# Reading a Nanobody Interface on a TetR-Family Regulator

## The target and its site

The target is a TetR family transcriptional regulator, possibly a single domain of it. Proteins of this family typically use a helix-turn-helix segment near the N-terminus to bind DNA. Everything reported here about structure and binding was computed; none of it was measured.

Target sequence: MSGLRERKKAKTRAAIQEHALRLFRDQGYAETTVQEIAAAAEVSPATFFRYFPTKEDTIVFDRLDPLMIELFRGQPAGLHPTEALRAAIRQSLDVLSEDEWALESQRQRLVMSVPELRARMLDQLYSGIDLLAELAAERTGRSADDFAVRAWAGAVVGVVMATYQFLALDAPLAEYLKTMDQAFDELAKLSLEPHAT

The binder is a nanobody, a single antibody domain that usually makes most of its contacts through three loops, CDR1, CDR2 and CDR3. Residues are numbered sequentially along each chain, not by an antibody scheme.

Starting nanobody: QVQLVESGGGLVQPGGSLRLSCAASGFTFRDYWFNWYRQVPGQGLEWVTSISDYGGTEYADSVKGRFTVSRDNPKSTVSLQMNSLKPEDTGVYYCMANRYHLPYEEHWGQGTQVTVSS

The starting model sat over the target's F49 to D57 stretch, where a helix gives way to a loop at P53 and T54. The surface there is mixed: F49 and P53 offer apolar contact, R50 is basic, and E56 and D57 are acidic. The target's R13, P66, R120 and D123 lay around the edges. On the binder, W33 in CDR1 covered F49 through P53, while CDR2 residues S50 and S52 touched P53. In CDR3, Y100 reached D57, Y104 lay against R13, and E106 formed a salt bridge with R50.

## The CDR1 center and the CDR3 flank

The first variant carried one CDR1 mutation, W33Y. It ranked level with the starting design, which remained the running best. W33 had lain broadly across the target's F49, R50, Y51, F52 and P53. Y33 touched only R50, Y51 and P53, but its side chain hydrogen-bonded to the backbone of R50 and Y51. A plausible reading is that the new polar contacts offset the smaller aromatic surface.

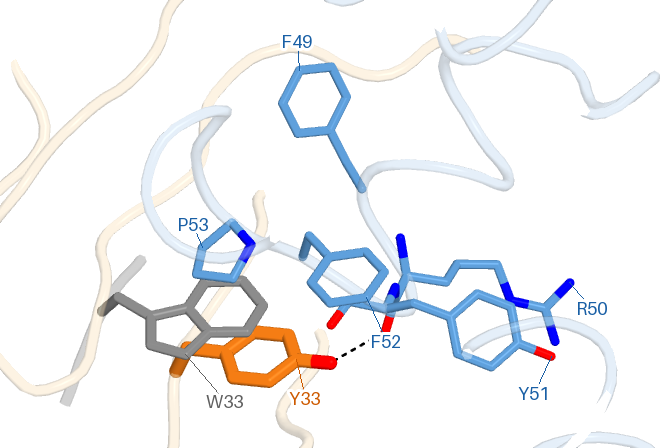
Close-up of W33Y, with the old side chain in gray, the new one in orange and target residues F49, R50, Y51, F52 and P53 in blue. Here and below, any dashes link polar atoms that lie close in one sampled model; the description keeps to bonds found in a majority of the models.

The next variant returned to W33 and combined T57S in CDR2 with Y104L in CDR3. It too was predicted to bind about as well as the running best, so neither mutation was kept. Position 57 made only slight contact with the target's T54 before and after. At 104, the tyrosine's contact with R13 gave way to leucine's contact with Y51. One apolar contact seems to have replaced another, with little net effect.

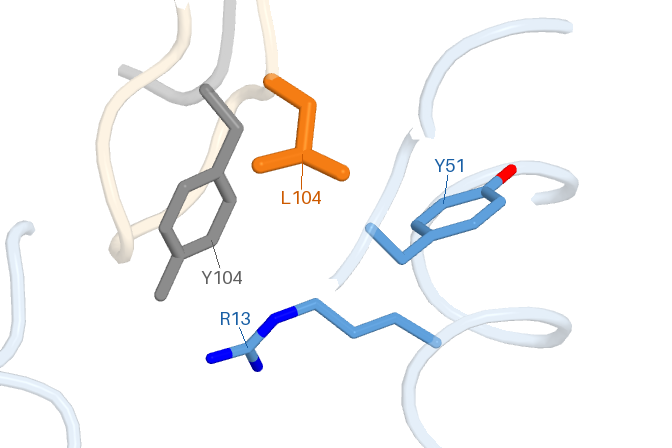
Close-up of Y104L, with target residues R13 and Y51.

A third variant paired W33Y with Y104D, again on the starting design. It ranked better and became the new running best, carrying both mutations forward. Y33 again hydrogen-bonded to the backbone of R50 and Y51 and rested on P53. D104 gave up the tyrosine's contact with R13 and sat loosely near K9. An acidic side chain suits a neighborhood containing K9 and R13, which may have helped. W33Y alone had made no clear difference, but Y104D was not tested alone, so the gain may belong to the pair.

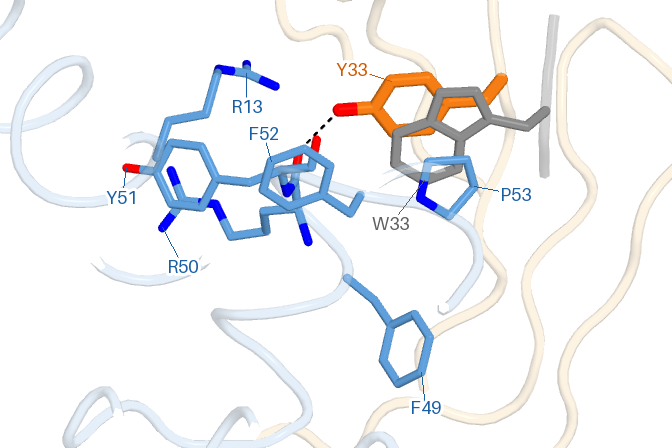
Close-up of W33Y, with target residues R13, F49, R50, Y51, F52 and P53.

Position 33 was then changed again, by Y33D. This variant ranked far worse, and Y33 stayed. The tyrosine had combined contact with P53 and hydrogen bonds to the target's backbone; with aspartate, the model did not settle on a reliable placement of the binder. Aspartate is short, charged and has no ring, so it probably cannot fill the tyrosine's role.

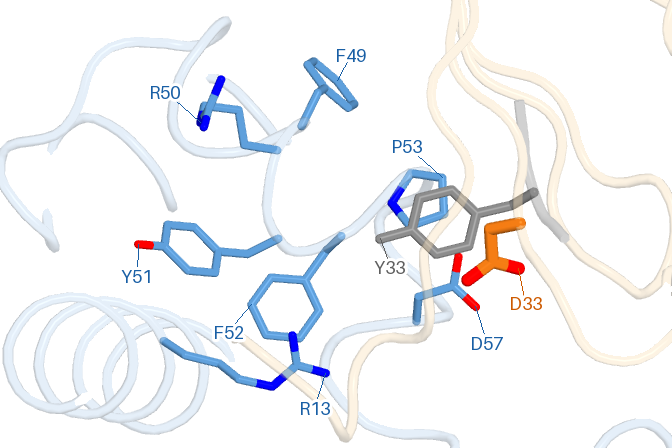
Close-up of Y33D, with target residues R13, F49, R50, Y51, F52, P53 and D57.

## CDR2 and its neighbors

The following variant joined S52T in CDR2 to N98R in CDR3. It was predicted to weaken binding, and the running best was unchanged. T52 kept its predecessor's contact with P53. N98 had only grazed the target's R50, whereas R98 lay against it and hydrogen-bonded to its backbone, placing two positive charges close together. That repulsion is a possible cost. The binder also shifted: Y33 lost its backbone hydrogen bonds and S50 left P53, while R30 gained a salt bridge with D130 and T28 a hydrogen bond with E134. The two mutations cannot be separated.

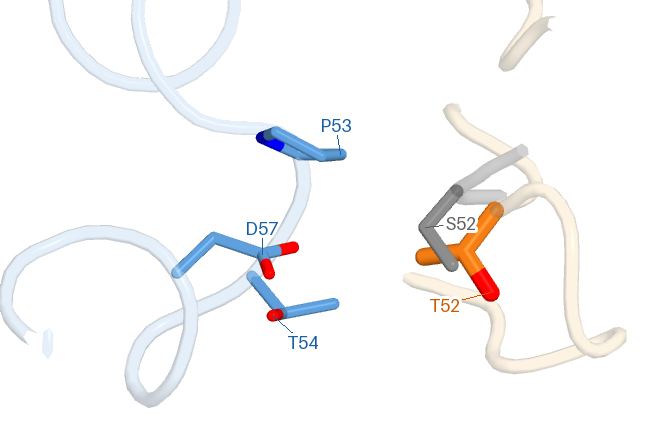
Close-up of S52T, with target residues P53, T54 and D57.

Next came D31S in CDR1 with T57A in CDR2. This variant scored below the running best, and both mutations were dropped. D31 had made no lasting contact, while S31 hydrogen-bonded to the target's D130. T28 and R30 also engaged D130, although R30 came near the like-charged R150. A57 still only grazed T54. On contacts alone this looks like an improvement, so they do not explain the lower rank.

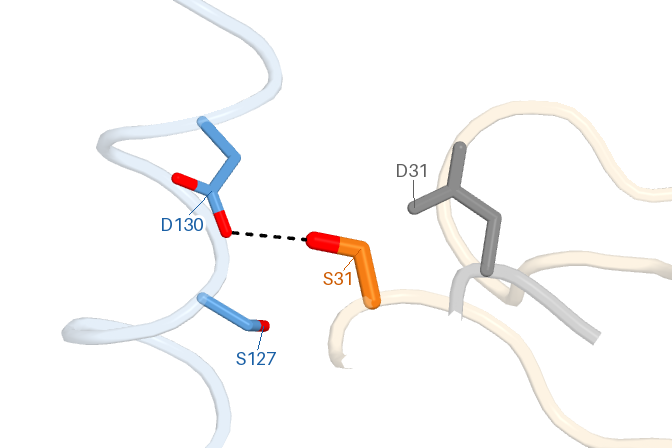
Close-up of D31S, with target residues S127 and D130.

S50T and D53N, both in CDR2, were then tried together. The pair was computed to be unfavorable and was not retained. T50 still touched P53. D53 had formed a salt bridge with the target's R120; N53 hydrogen-bonded to Q124 instead. The binder shifted as well, bringing T28 and R30 into contact with D130 and T28 into a hydrogen bond with E134. With two mutations and a moved binder, the contacts do not single out a cause.

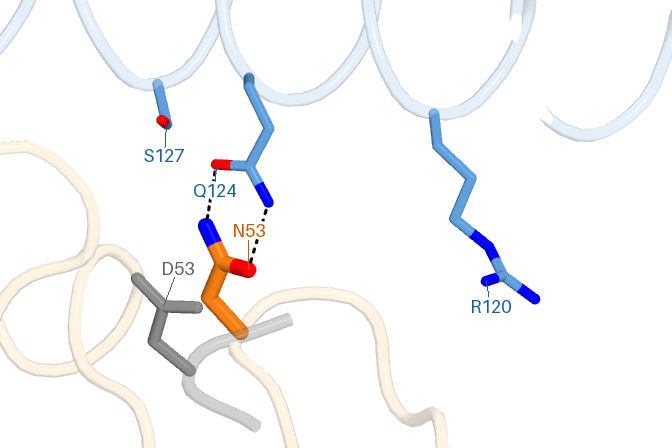
Close-up of D53N, with target residues R120, Q124 and S127.

## The CDR1 tip and the edge of CDR2

The next variant combined D31L in CDR1 with R99N in CDR3. It ranked higher than the running best and replaced it, so both mutations were carried forward. D31 had made no stable contact; L31 lay against the target's S127, D130 and L131. Apolar contact with L131 is a likely contributor. R30 also formed a salt bridge with D130, and H101 hydrogen-bonded to D65. Position 99 made no stable contact before or after, but R99N was never isolated, so a share of the gain cannot be excluded.

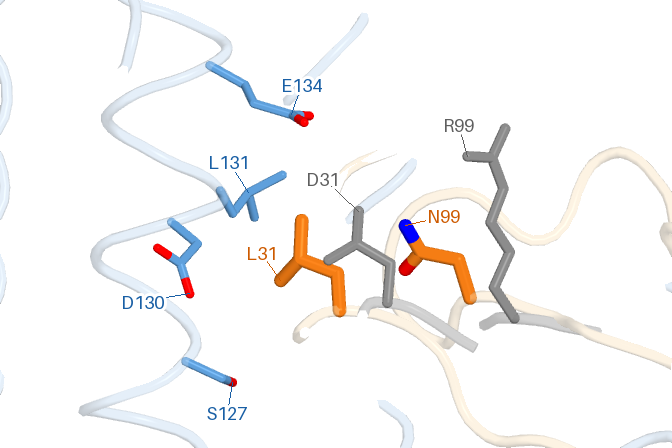
Close-up of D31L and R99N, with target residues S127, D130, L131 and E134.

G56D and T57K then placed two charges side by side in CDR2. The variant scored on a par with the running best, which stayed as it was. D56 grazed T54 much as G56 had, and K57 lost even that slight contact. Elsewhere, N35 gained contact with F49 and Y100 hydrogen-bonded to the backbone of F61, but Y100 left P53 and P103 left P66. The mutated side chains did little at the interface, which fits the flat result.

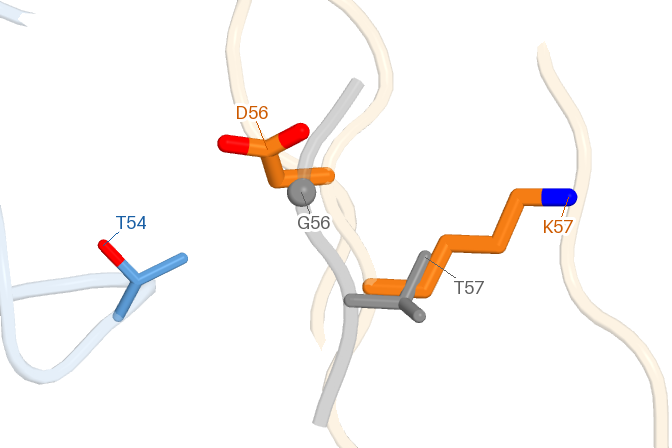
Close-up of G56D and T57K, with target residue T54.

## Position 33 and the CDR2 base

Y33D was made again, now on the improved background and together with N98T in CDR3. The variant ranked far worse and was set aside. This time the binder had a modelled placement, with D33 touching P53, but the tyrosine's hydrogen bonds to the backbone of R50 and Y51 were gone. N35 also lost its hydrogen bond to the backbone of F49, and Y100 lost its contacts with P53 and D57. T98 only grazed R50, as N98 had. N98T was not isolated, but Y33D alone had been just as damaging in the earlier background.

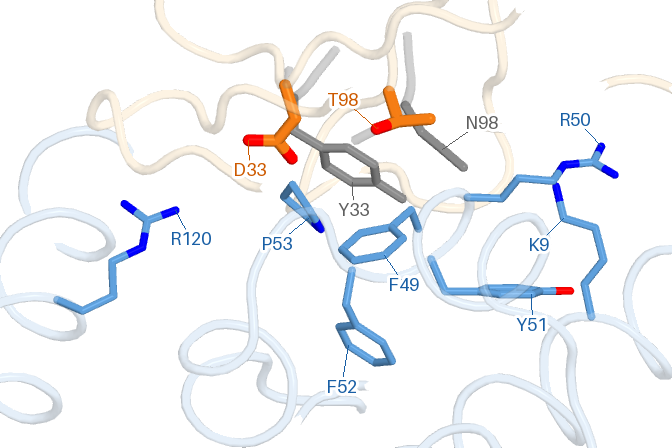
Close-up of Y33D and N98T, with target residues K9, F49, R50, Y51, F52, P53 and R120.

At the base of CDR2, E58V was made alone. It was predicted to weaken binding greatly, and E58 was retained. The glutamate had lain against the target's F49 and T54, despite the like charge of nearby E56. V58 kept F49 but lost T54. N35 and Y37 also lost hydrogen bonds to the target's backbone. New contacts, including a D104 salt bridge with R13, did not make up the difference. Valine's shorter, apolar side chain may fit this mixed surface less well.

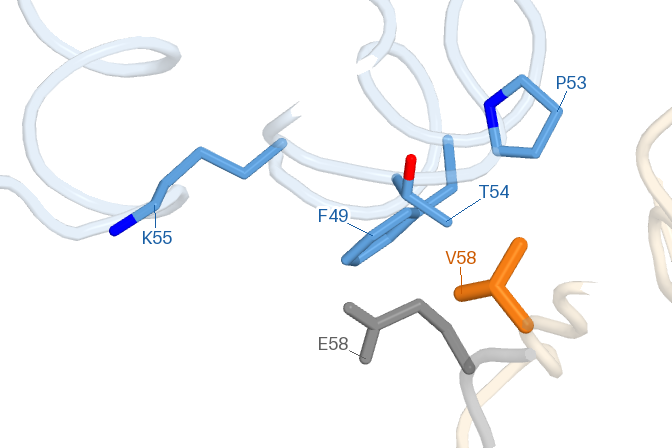
Close-up of E58V, with target residues F49, P53, T54 and K55.

A histidine was tried at the same position, E58H, alongside L31V in CDR1. This variant also ranked far below the running best, and neither mutation was adopted. H58 still touched both F49 and T54, so keeping those contacts was not enough. V31 kept S127 and D130 but lost L131. Y33 left R50, S50 left P53 and P103 left P66. Both replacements at 58 removed a negative charge, yet its recorded neighbor was acidic E56, so the contacts do not show why glutamate was preferred.

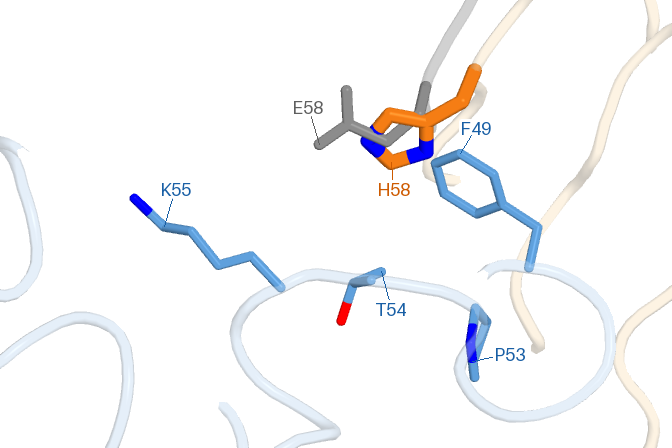
Close-up of E58H, with target residues F49, P53, T54 and K55.

## The tips of the three loops

D53H was made alone at the tip of CDR2. It was computed to be favorable, and the variant became the running best. The salt bridge between D53 and the target's R120 was exchanged for a hydrogen bond between H53 and Q124. Nearby, Y54 gained a hydrogen bond with D57, Y100 one with the backbone of F61, and L102 contact with P66. In return, Y100 left P53 and P103 left P66. N53 had made the same Q124 contact in a lower-ranked pair, so that bond alone is unlikely to explain the gain.

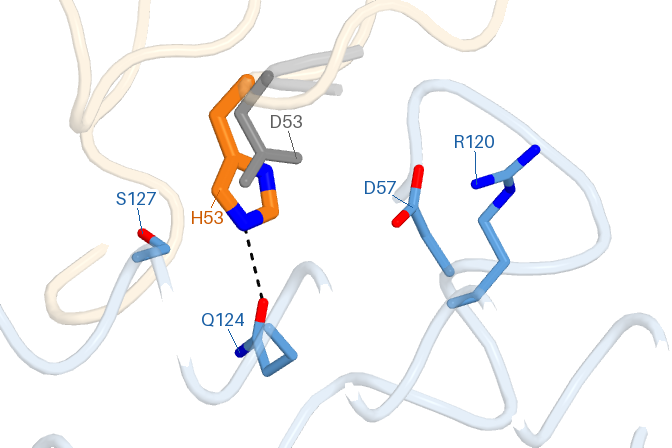
Close-up of D53H, with target residues D57, R120, Q124 and S127.

CDR1 was revisited with L31N. This variant ranked worse, and L31 stayed. The leucine had lain against D130 and L131; N31 hydrogen-bonded to S127 instead. Y33 and M96 also lost contact with R50, while D104 and E106 gained salt bridges with R13 and K9. The likeliest reading is that a polar side chain poorly replaces apolar contact with L131.

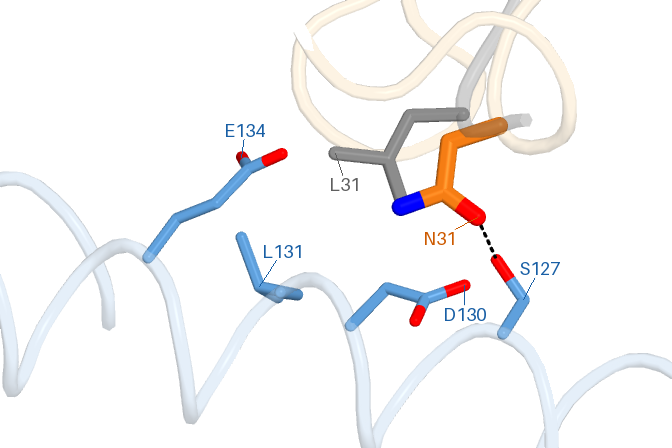
Close-up of L31N, with target residues S127, D130, L131 and E134.

In CDR3, H101A and L102G trimmed two neighboring side chains together. The variant scored far below the running best, which was left unchanged. H101 had hydrogen-bonded to the target's D65 and S127 and touched L131, while L102 had lain against P66 and I69. A101 and G102 only brushed this area. L31 also left D130, and H53 lost its bond with Q124. Losing both polar and apolar contacts offers a simple explanation, though the pair does not show which residue mattered more.

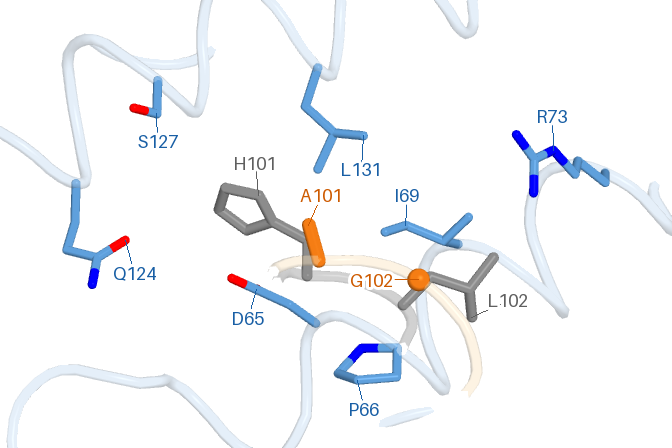
Close-up of H101A and L102G, with target residues D65, P66, I69, R73, Q124, S127 and L131.

## The complete interface

The overall best design was the one that gained D53H. It carries D31L, W33Y, D53H, R99N and Y104D, and ranked far better than the starting design.

Final nanobody: QVQLVESGGGLVQPGGSLRLSCAASGFTFRLYYFNWYRQVPGQGLEWVTSISHYGGTEYADSVKGRFTVSRDNPKSTVSLQMNSLKPEDTGVYYCMANNYHLPDEEHWGQGTQVTVSS

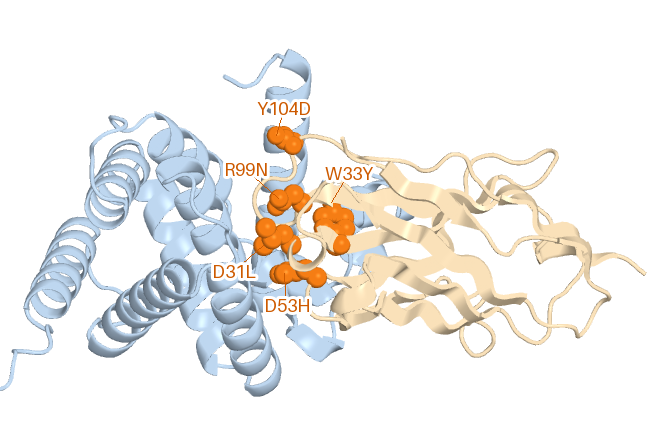
The whole final complex, with the target in pale blue, the binder in pale orange and the side chains that differ from the start as orange spheres.

## What this target wants from a binder

The predictions favor a binder that covers the F49 to D57 stretch and also reaches the helix around S127 to L131. At position 33, they favor an aromatic side chain. Tyrosine and tryptophan ranked alike when compared directly, while aspartate did badly both times. At 31, an apolar leucine facing L131 is favored over asparagine; serine and valine also appeared in weaker variants, but only alongside other mutations.

At 53, histidine outranked aspartate. Asparagine fared poorly only in a pair, so its own effect is unknown. Glutamate is the safest choice at 58: valine alone was strongly unfavorable, and histidine did no better in a pair, although the reason remains unclear.

In CDR3, the predictions favor keeping H101 and L102 together, one offering polar contacts and the other apolar ones. An acid at 104 suits the basic surroundings, but its benefit was seen only with W33Y. Adding positive charge at 98, beside R50, looks risky, though that too was tested only in a pair.

Other positions appear to carry the interface without having been tested: N35 and Y37 bond to the target's backbone, W47 covers A46 and F49, Y54 and Y100 engage D57, and E106 pairs with R50. They are sensible residues to preserve. The wider lesson is that a new salt bridge does not guarantee a better design: several weaker variants gained one while losing contacts elsewhere.